# Tuning a nanobody against a bacterial phage-related protein

The target is a phage-related protein from bacteria: MKTFQFINKQSHKEFKALPDQIQKRFANDLNAIAQNKAPFSKFKHLTDSVGTGAIELIENGRPAYRTIYVAKFGDTVYILHSFTKTTNGVDRKAMDTAKRRYKAMLKEIEK

The starting nanobody, numbered sequentially rather than by an antibody scheme: QVQLVESGGGVVQPGRSLRLSCAASGFIVEYGTMGWYRQAPGKQRELVASIFLSIGFTNYADSVKGRFTISRDNSKNTMYLQMNSLKPEDTAVYYCATKGGLLSRRQTYWGQGTQVTVSS

Structure prediction before any mutation:
Amino acid sequence: MKTFQFINKQSHKEFKALPDQIQKRFANDLNAIAQNKAPFSKFKHLTDSVGTGAIELIENGRPAYRTIYVAKFGDTVYILHSFTKTTNGVDRKAMDTAKRRYKAMLKEIEK
Amino acid sequence: QVQLVESGGGVVQPGRSLRLSCAASGFIVEYGTMGWYRQAPGKQRELVASIFLSIGFTNYADSVKGRFTISRDNSKNTMYLQMNSLKPEDTAVYYCATKGGLLSRRQTYWGQGTQVTVSS
């Protein structure tokens, strides 16, 4: 059973800014992932846009919500980026943010 | 410096209850994970229950679901483990642990442990 970390204070603030119902749904997903089980929500691998082992949890709707995590490394689930999807199409800024945080995660855990 | 102080262990008969406490000091737990681990003789230490403090995620090992409840007193920076319907297989040293919830502060800190013995 794994533990959790936010990459930084901003990633923590982003998750807390999600609606309470969405936080609870993603919390259930993350708890399942920490037990090495599949998430309940829809998800997408972000290998090319973010990095190997990066996964986006998806809550569709108007608005839609996302949280990006990595559970590939050690005993920890890393929460990289959470956001509201208020625009159509791929959120390039959200992917760039998650990719930057993924690289920072790798640099820190290799120390 | 982070300090963790466990209390509440003891010897009880099967079916009884115990409540463990873990008081934390010197650590900002708002972003952290706190958990209870246990280690029986000759076995590996296992995570029993955890709470992700900033958003209240709780997680339980299958062997304790429905019997154990982890909780937190925000005003005292204290975590609890309510252990109901105790069984002999719950006999172990129970450790409180905390891990910083931010990547730059990810060291795990351990308490000294408290013995829980369930026997008739």
């Amino acid at each position: 059973m794994k533990t959790f970390q936010f990459i930084n204070k901003q990633s923590h603030k982003e998750f807390k800014a999600l609606p309470d119902q969405i936080q609870k749904r993603f919390a259930n997903d993350l708890n399942a992932i920490a037990q090495n089980k599949a998430p309940f929500s829809k998800f997408k691998h972000l290998t090319d846009s973010v990095g190997t082992g990066a996964i986006e949890l998806i809550e569709n709707g108007r608005p839609a919500y996302r949280t990006i995590y990595v559970a590939k490394f050690g005993d920890t689930v890393y929460i990289l980026h959470s956001f509201t999807k208020t625009t159509n199409g791929v959120d390039r800024k959200a992917m760039d943010t998650a990719k930057r945080r993924y690289k920072a995660m790798l640099k820190e855990i290799e120390k | 410096q982070v300090q963790l102080v466990e209390s509440g262990g003891g010897v009880v008969q099967p079916g009884r209850s115990l409540r463990l406490s873990c008081a934390a000091s010197g650590f900002i737990v708002e972003y952290g994970t706190m958990g209870w681990y246990r280690q029986a003789p000759g076995k590996q230490r296992e995570l029993v229950a955890s709470i992700f403090l900033s958003i209240g995620f709780t997680n339980y090992a299958d062997s304790v679901k429905g019997r154990f409840t982890i909780s937190r007193d925000n005003s005292k920076n204290t975590m609890y483990l309510q252990m109901n319907s105790l069984k002999p297989e719950d006999t172990a040293v129970y450790y409180c642990a905390t891990k910083g919830g931010l990547l730059s502060r990810r060291q795990t800190y351990w308490g000294q442990g408290t013995q829980v013995t369930v026997s008739s």

Every structure and binding outcome here comes from computation, not measurement.

1. The first variant is K99L, in the binder's CDR3 loop, where the lysine hydrogen-bonds to target T76. The swap is predicted to be binding-neutral. Leucine only grazes target T3, and binder R106 also loses its bond to the backbone of target E108. Neither hydrogen bond seems essential, and the starting design remains the baseline.

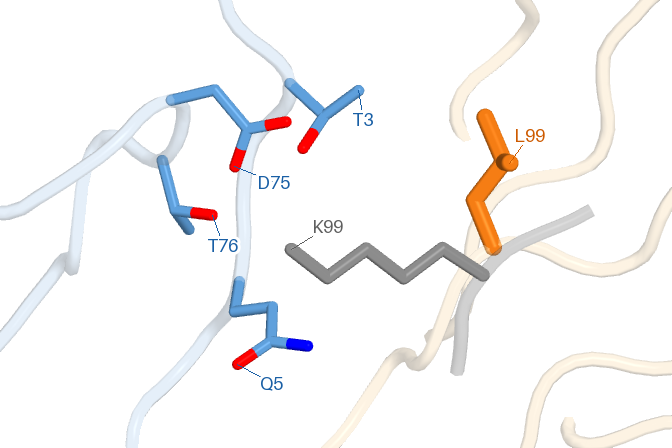
K99L near target T3, Q5, D75 and T76, with the old side chain gray, the new one orange and target residues blue. These views use one predicted model apiece and draw its polar contacts as dashes; only those that persist from model to model count as bonds in the text.

2. F52Y/S54T changes CDR2, where F52 rests against target F4 and F6, and S54 hydrogen-bonds to target H12 and, through its backbone, K16. The computed verdict is neutral, so the baseline stands. Y52 bonds to the backbone of target K2 but trades F6 for T3, while T54 keeps the serine's bonds. Two backbone bonds disappear nearby, so gains and losses may cancel.

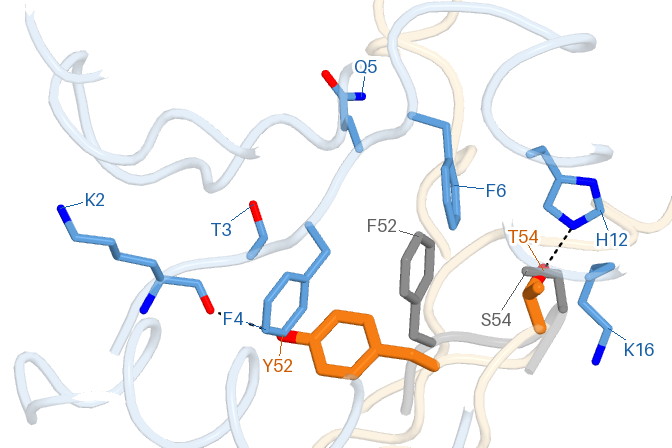
F52Y/S54T with target K2 through F6, H12 and K16.

3. N59Q lengthens a CDR2 side chain that touches target M1 and N31 and hydrogen-bonds to Q35. Predicted binding holds steady, and the swap is set aside. Glutamine keeps both packing partners and bonds to N31 instead, while binder Y60 lets go of target Q35. This looks like an even exchange of polar contacts.

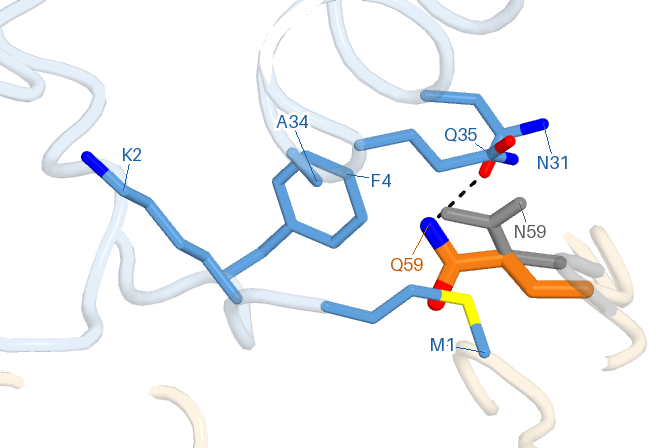
N59Q among target M1, K2, F4, N31, A34 and Q35.

4. R105K replaces a CDR3 arginine that only brushes target Q5. The binder is expected to bind as before, leaving the baseline unchanged. Lysine makes the same faint contact, and one positive side chain probably serves as well as another at the rim of the interface.

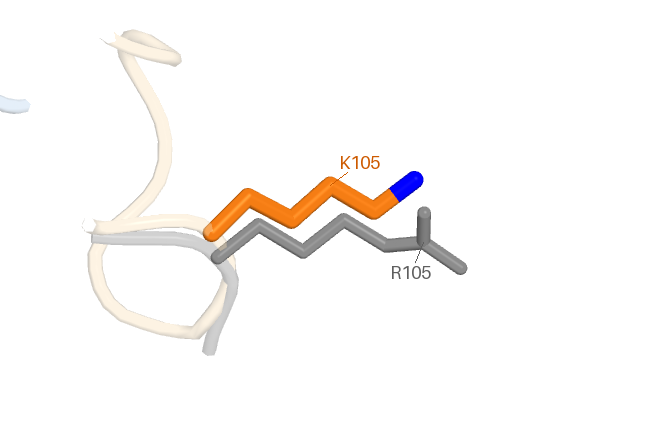
R105K, with no target residue close enough to draw.

5. I55L/F57I alters two hydrophobic CDR2 residues: I55 lies against target F15 and K16, and F57 against target F4, F15, A27 and L30. The pair brings a predicted gain in complex formation and becomes the baseline. L55 keeps F15, while the smaller I57 meets F4, A27 and N31. Elsewhere, binder Y31 pairs its backbone with target F6, and binder L102 now sits by target I7, Y78 and M105. The new shapes may let the nanobody settle more comfortably, though neither swap can be credited alone.

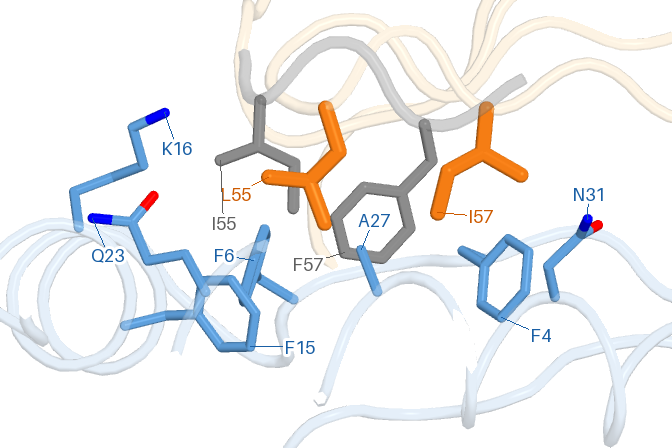
I55L/F57I with target F4, F6, F15, K16, A27 and N31.

6. F52V/S104W shrinks the CDR2 ring that now contacts target F4, Q5, F6 and I79, and enlarges a CDR3 serine that skims target I7. Modelled engagement falls far below the baseline, and both swaps are dropped. No reliable bound structure emerges, so there are no new contacts to inspect. Losing the ring could leave a hydrophobic gap, and tryptophan might also be hard to accommodate.

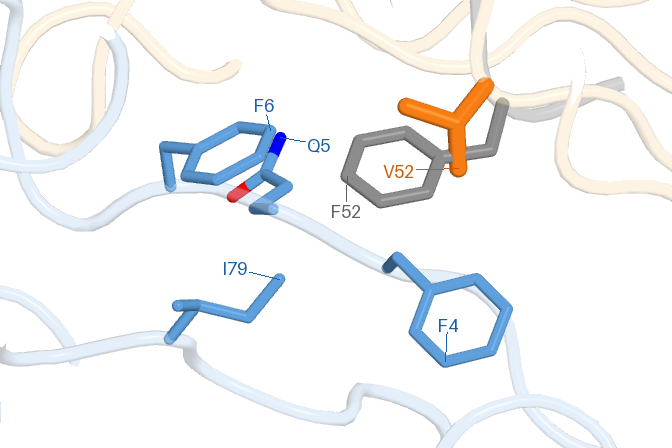
F52V with target F4, Q5, F6 and I79.

7. S54I/L102W adds bulk to two loops. In CDR2, S54 touches target H12; in CDR3, L102 nestles among target I7, Y78, M105, E108 and I109. Predicted binding weakens, so the baseline stays. I54 contacts target F6 and H12, while W102 sits over target F6, N8, K9 and H12, and binder Y31 loses its hold on F6 and N8. Tryptophan may be too large for the leucine's site, although isoleucine could share the blame.

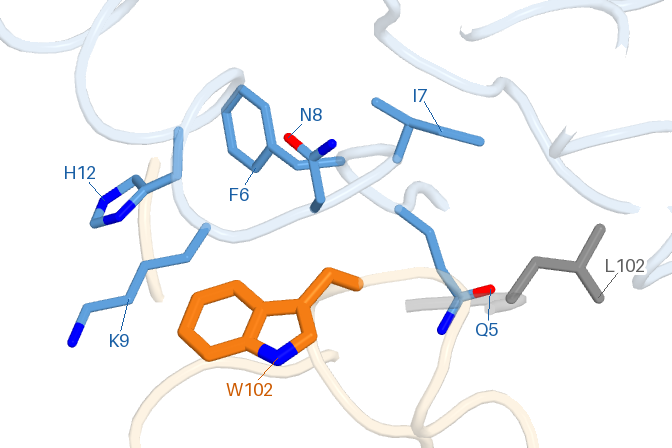
L102W with target Q5 through K9 and H12, the old binder overlaid on the new pose.

8. L55S puts a small polar residue in place of the CDR2 leucine that leans on target F15. It is a large predicted loss for binding and is discarded. The nanobody can no longer be placed on the target with confidence. Because this swap comes alone, it points directly to position 55, where serine probably cannot cover the greasy surface around F15.

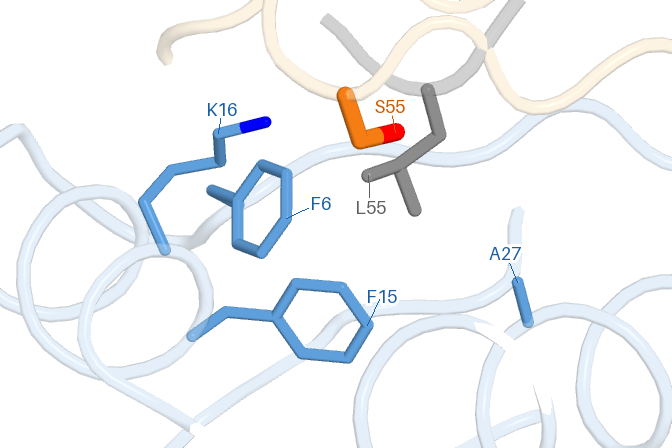
L55S with target F6, F15, K16 and A27.

9. F52M/L103F removes one ring and adds another. Binder F52 contacts target F4, Q5, F6 and I79, while L103, in CDR3, touches target I7, A104 and E108. The computed verdict is unfavorable, and neither swap is kept. Methionine misses I79, and F103 loses both A104 and the backbone pairing with I7. Binder K99 gains a salt bridge to target D75, evidently not enough to compensate. Shape seems to matter here as well as hydrophobicity.

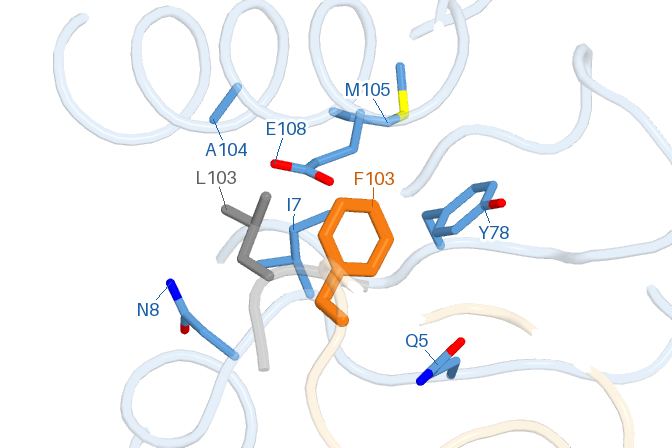
L103F with target I7, Y78, A104, M105 and E108.

10. F52V/L102N trims the same CDR2 ring and puts an amide in place of the leucine lodged by target I7, Y78 and M105. The nanobody is predicted to bind less readily, so the baseline holds. V52 reaches only target F4, N102 finds no stable partner, and binder L103 loses its backbone pairing with target I7. Both swaps give up nonpolar packing, the likely cause of the decline.

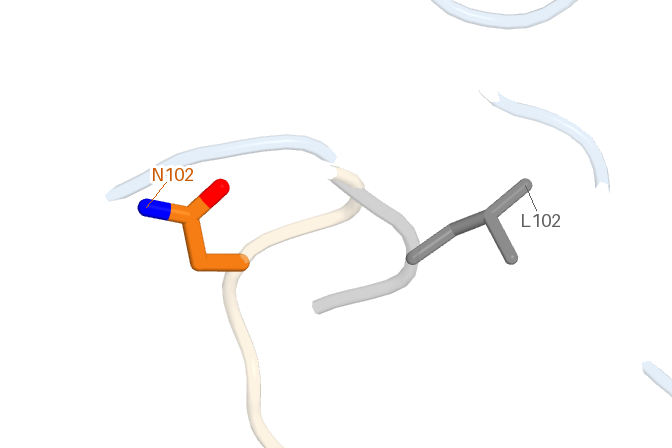
L102N with the old binder overlaid on the new pose and no target residue close enough to draw.

11. S54H/S104L replaces two serines, one against target H12 and the other just within reach of target I7. The modelled consequence is a loss for complex formation, and the pair is left behind. H54 touches target H12 and K16, and L104 reaches target E108. However, binder L102 loses its contact with target Y78 and its backbone bond to Q5, suggesting that the added bulk unsettles CDR3.

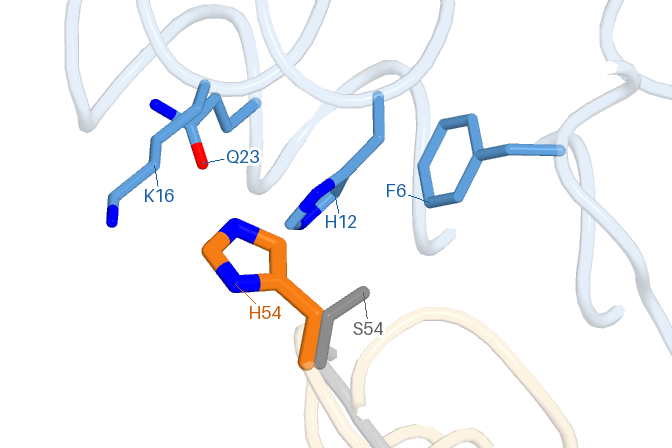
S54H with target F6, H12, K16 and Q23.

12. G100D/S104A changes two CDR3 residues that lightly touch target Q5 and I7, respectively. Predicted engagement is comparable to the baseline, which stays in place. The backbone of D100 bonds to Q5, and alanine remains peripheral. Binder G101 takes over from Y31 in pairing with target F6, so the contacts appear to be rearranged with little net benefit.

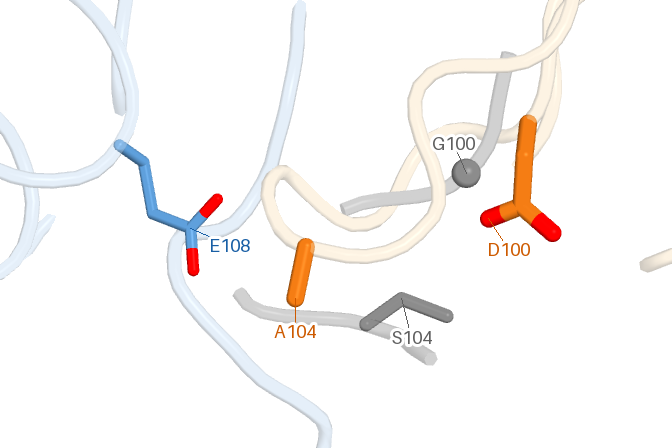
G100D/S104A with target E108.

13. N59Q returns, this time on the baseline carrying I55L/F57I, where the asparagine touches only target M1. Predicted binding improves, and the swap joins the baseline. Glutamine keeps M1 and hydrogen-bonds to the backbone of target K2. The binder's E30 backbone also bonds to target H12, and G101 replaces Y31 in pairing with target F6. The same swap is neutral in variant 3, perhaps because asparagine already has a hydrogen bond there, whereas here the longer side chain adds one.

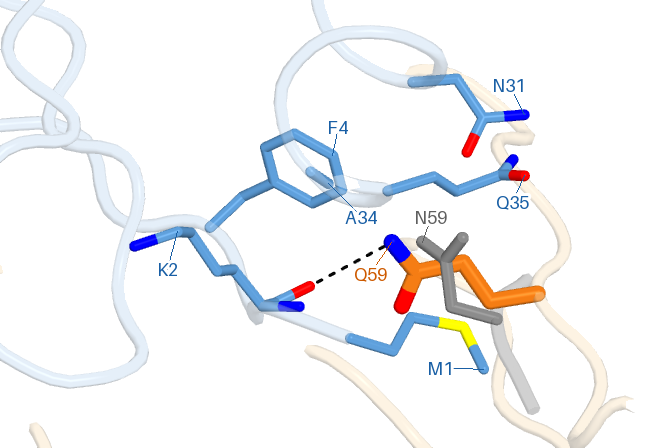
N59Q beside target M1, K2, F4, N31, A34 and Q35.

14. F52G/L102F removes the side chain lying against target F4 and F6 and enlarges the leucine that now rests by target N8 and K9. Together they are a large predicted loss for binding and go no further. With no trustworthy complex to examine, the cause is uncertain. Glycine would sacrifice packing and loosen CDR2, which fits the other variants lacking a ring at 52, but F102 may contribute too.

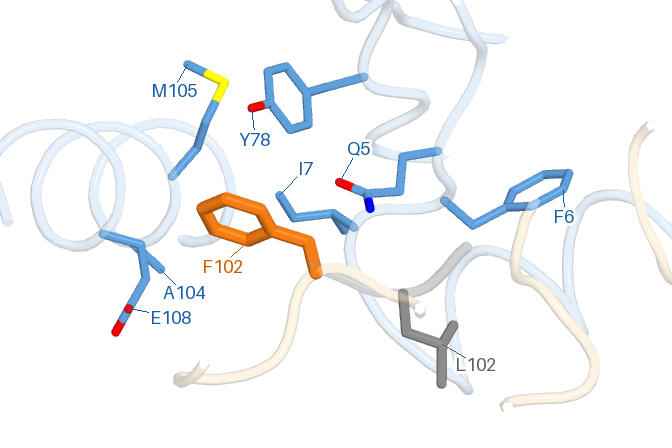
L102F with target Q5, F6, I7, Y78, M105 and E108.

15. T33K/T58I replaces a CDR1 threonine with no lasting target contact and a CDR2 threonine that grazes target N31. The computed verdict is favorable, making this the new baseline. K33 only brushes target T3, and I58 still just grazes N31, so their own contacts do not explain the gain. The effect may be indirect: binder L55 exchanges target A27 for F4 and I79, and binder F52 trades target F6 for T3.

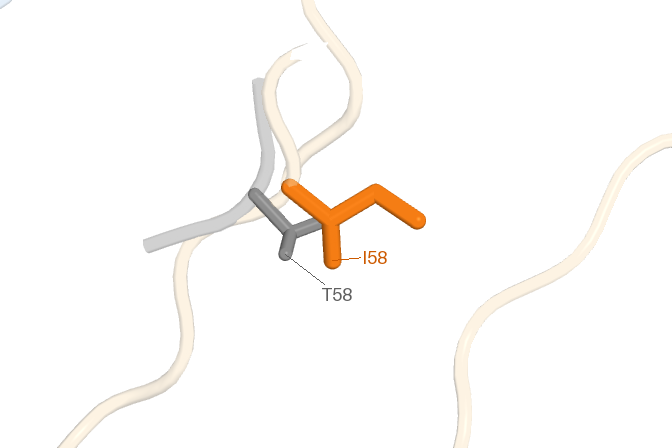
T58I, with no target residue within drawing distance.

16. E30R/K33T reverses the charge of a CDR1 glutamate that skims target H12 and restores threonine where lysine skims target T3. The binder is expected to bind less readily, so neither swap is adopted. Neither new residue holds a target contact, binder S54 loses its hydrogen bond to H12, and binder L55 loses target F4. This fits a supporting role for K33, but the accompanying E30R prevents a firm conclusion.

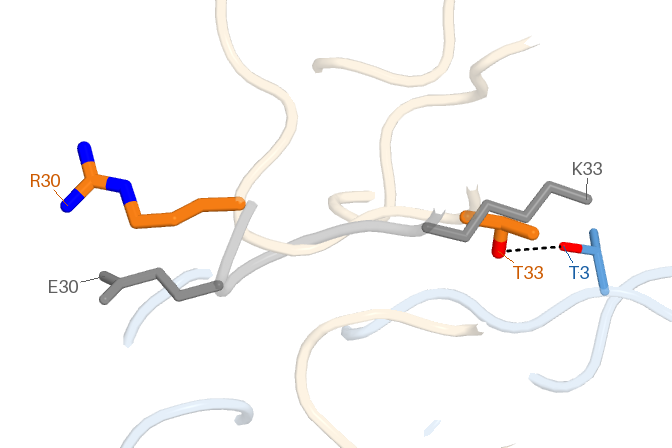
E30R/K33T with target T3.

The best design overall is variant 15, which carries T33K/I55L/F57I/T58I/N59Q. Its interface is modelled with confidence, and it is predicted to bind far better than the start.

Its sequence is: QVQLVESGGGVVQPGRSLRLSCAASGFIVEYGKMGWYRQAPGKQRELVASIFLSLGIIQYADSVKGRFTISRDNSKNTMYLQMNSLKPEDTAVYYCATKGGLLSRRQTYWGQGTQVTVSS

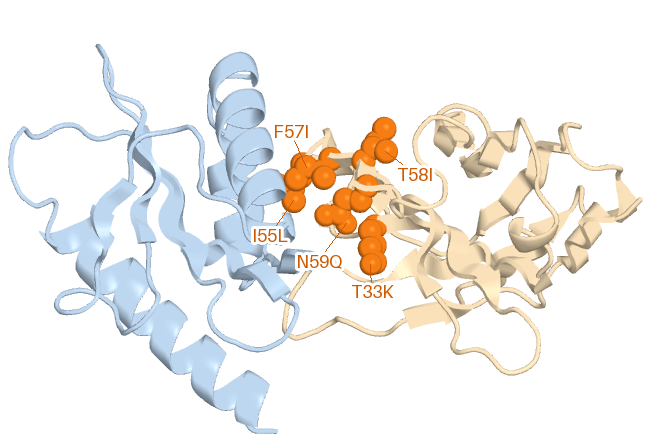
The final complex, with the target pale blue, the binder pale orange and side chains that differ from the start as orange spheres.

Against this target, the predictions favor a hydrophobic CDR2 covering target F4, F6, F15, A27 and I79. That means an aromatic ring at binder position 52, with leucine at 55 and isoleucine at 57 as the preferred pair. Around them, a small hydroxyl side chain at 54 suits target H12, and glutamine at 59 can bond to target N31 or the K2 backbone. Binder K33 and I58 help as a pair despite making little direct contact.

In CDR3, the favored arrangement lays the backbone of G100, G101 and L103 along the target strand at Q5 and F6. Leucine at 102 covers target N8 and K9, leucine at 103 fills the patch formed by target I7, Y78, M105 and E108, and binder R106 forms a salt bridge with E108.

The predictions argue most directly against serine at 55. They also disfavor variants that remove the ring at 52, replace either of those CDR3 leucines, or put large side chains at 54 or 104, although that evidence comes entirely from paired swaps.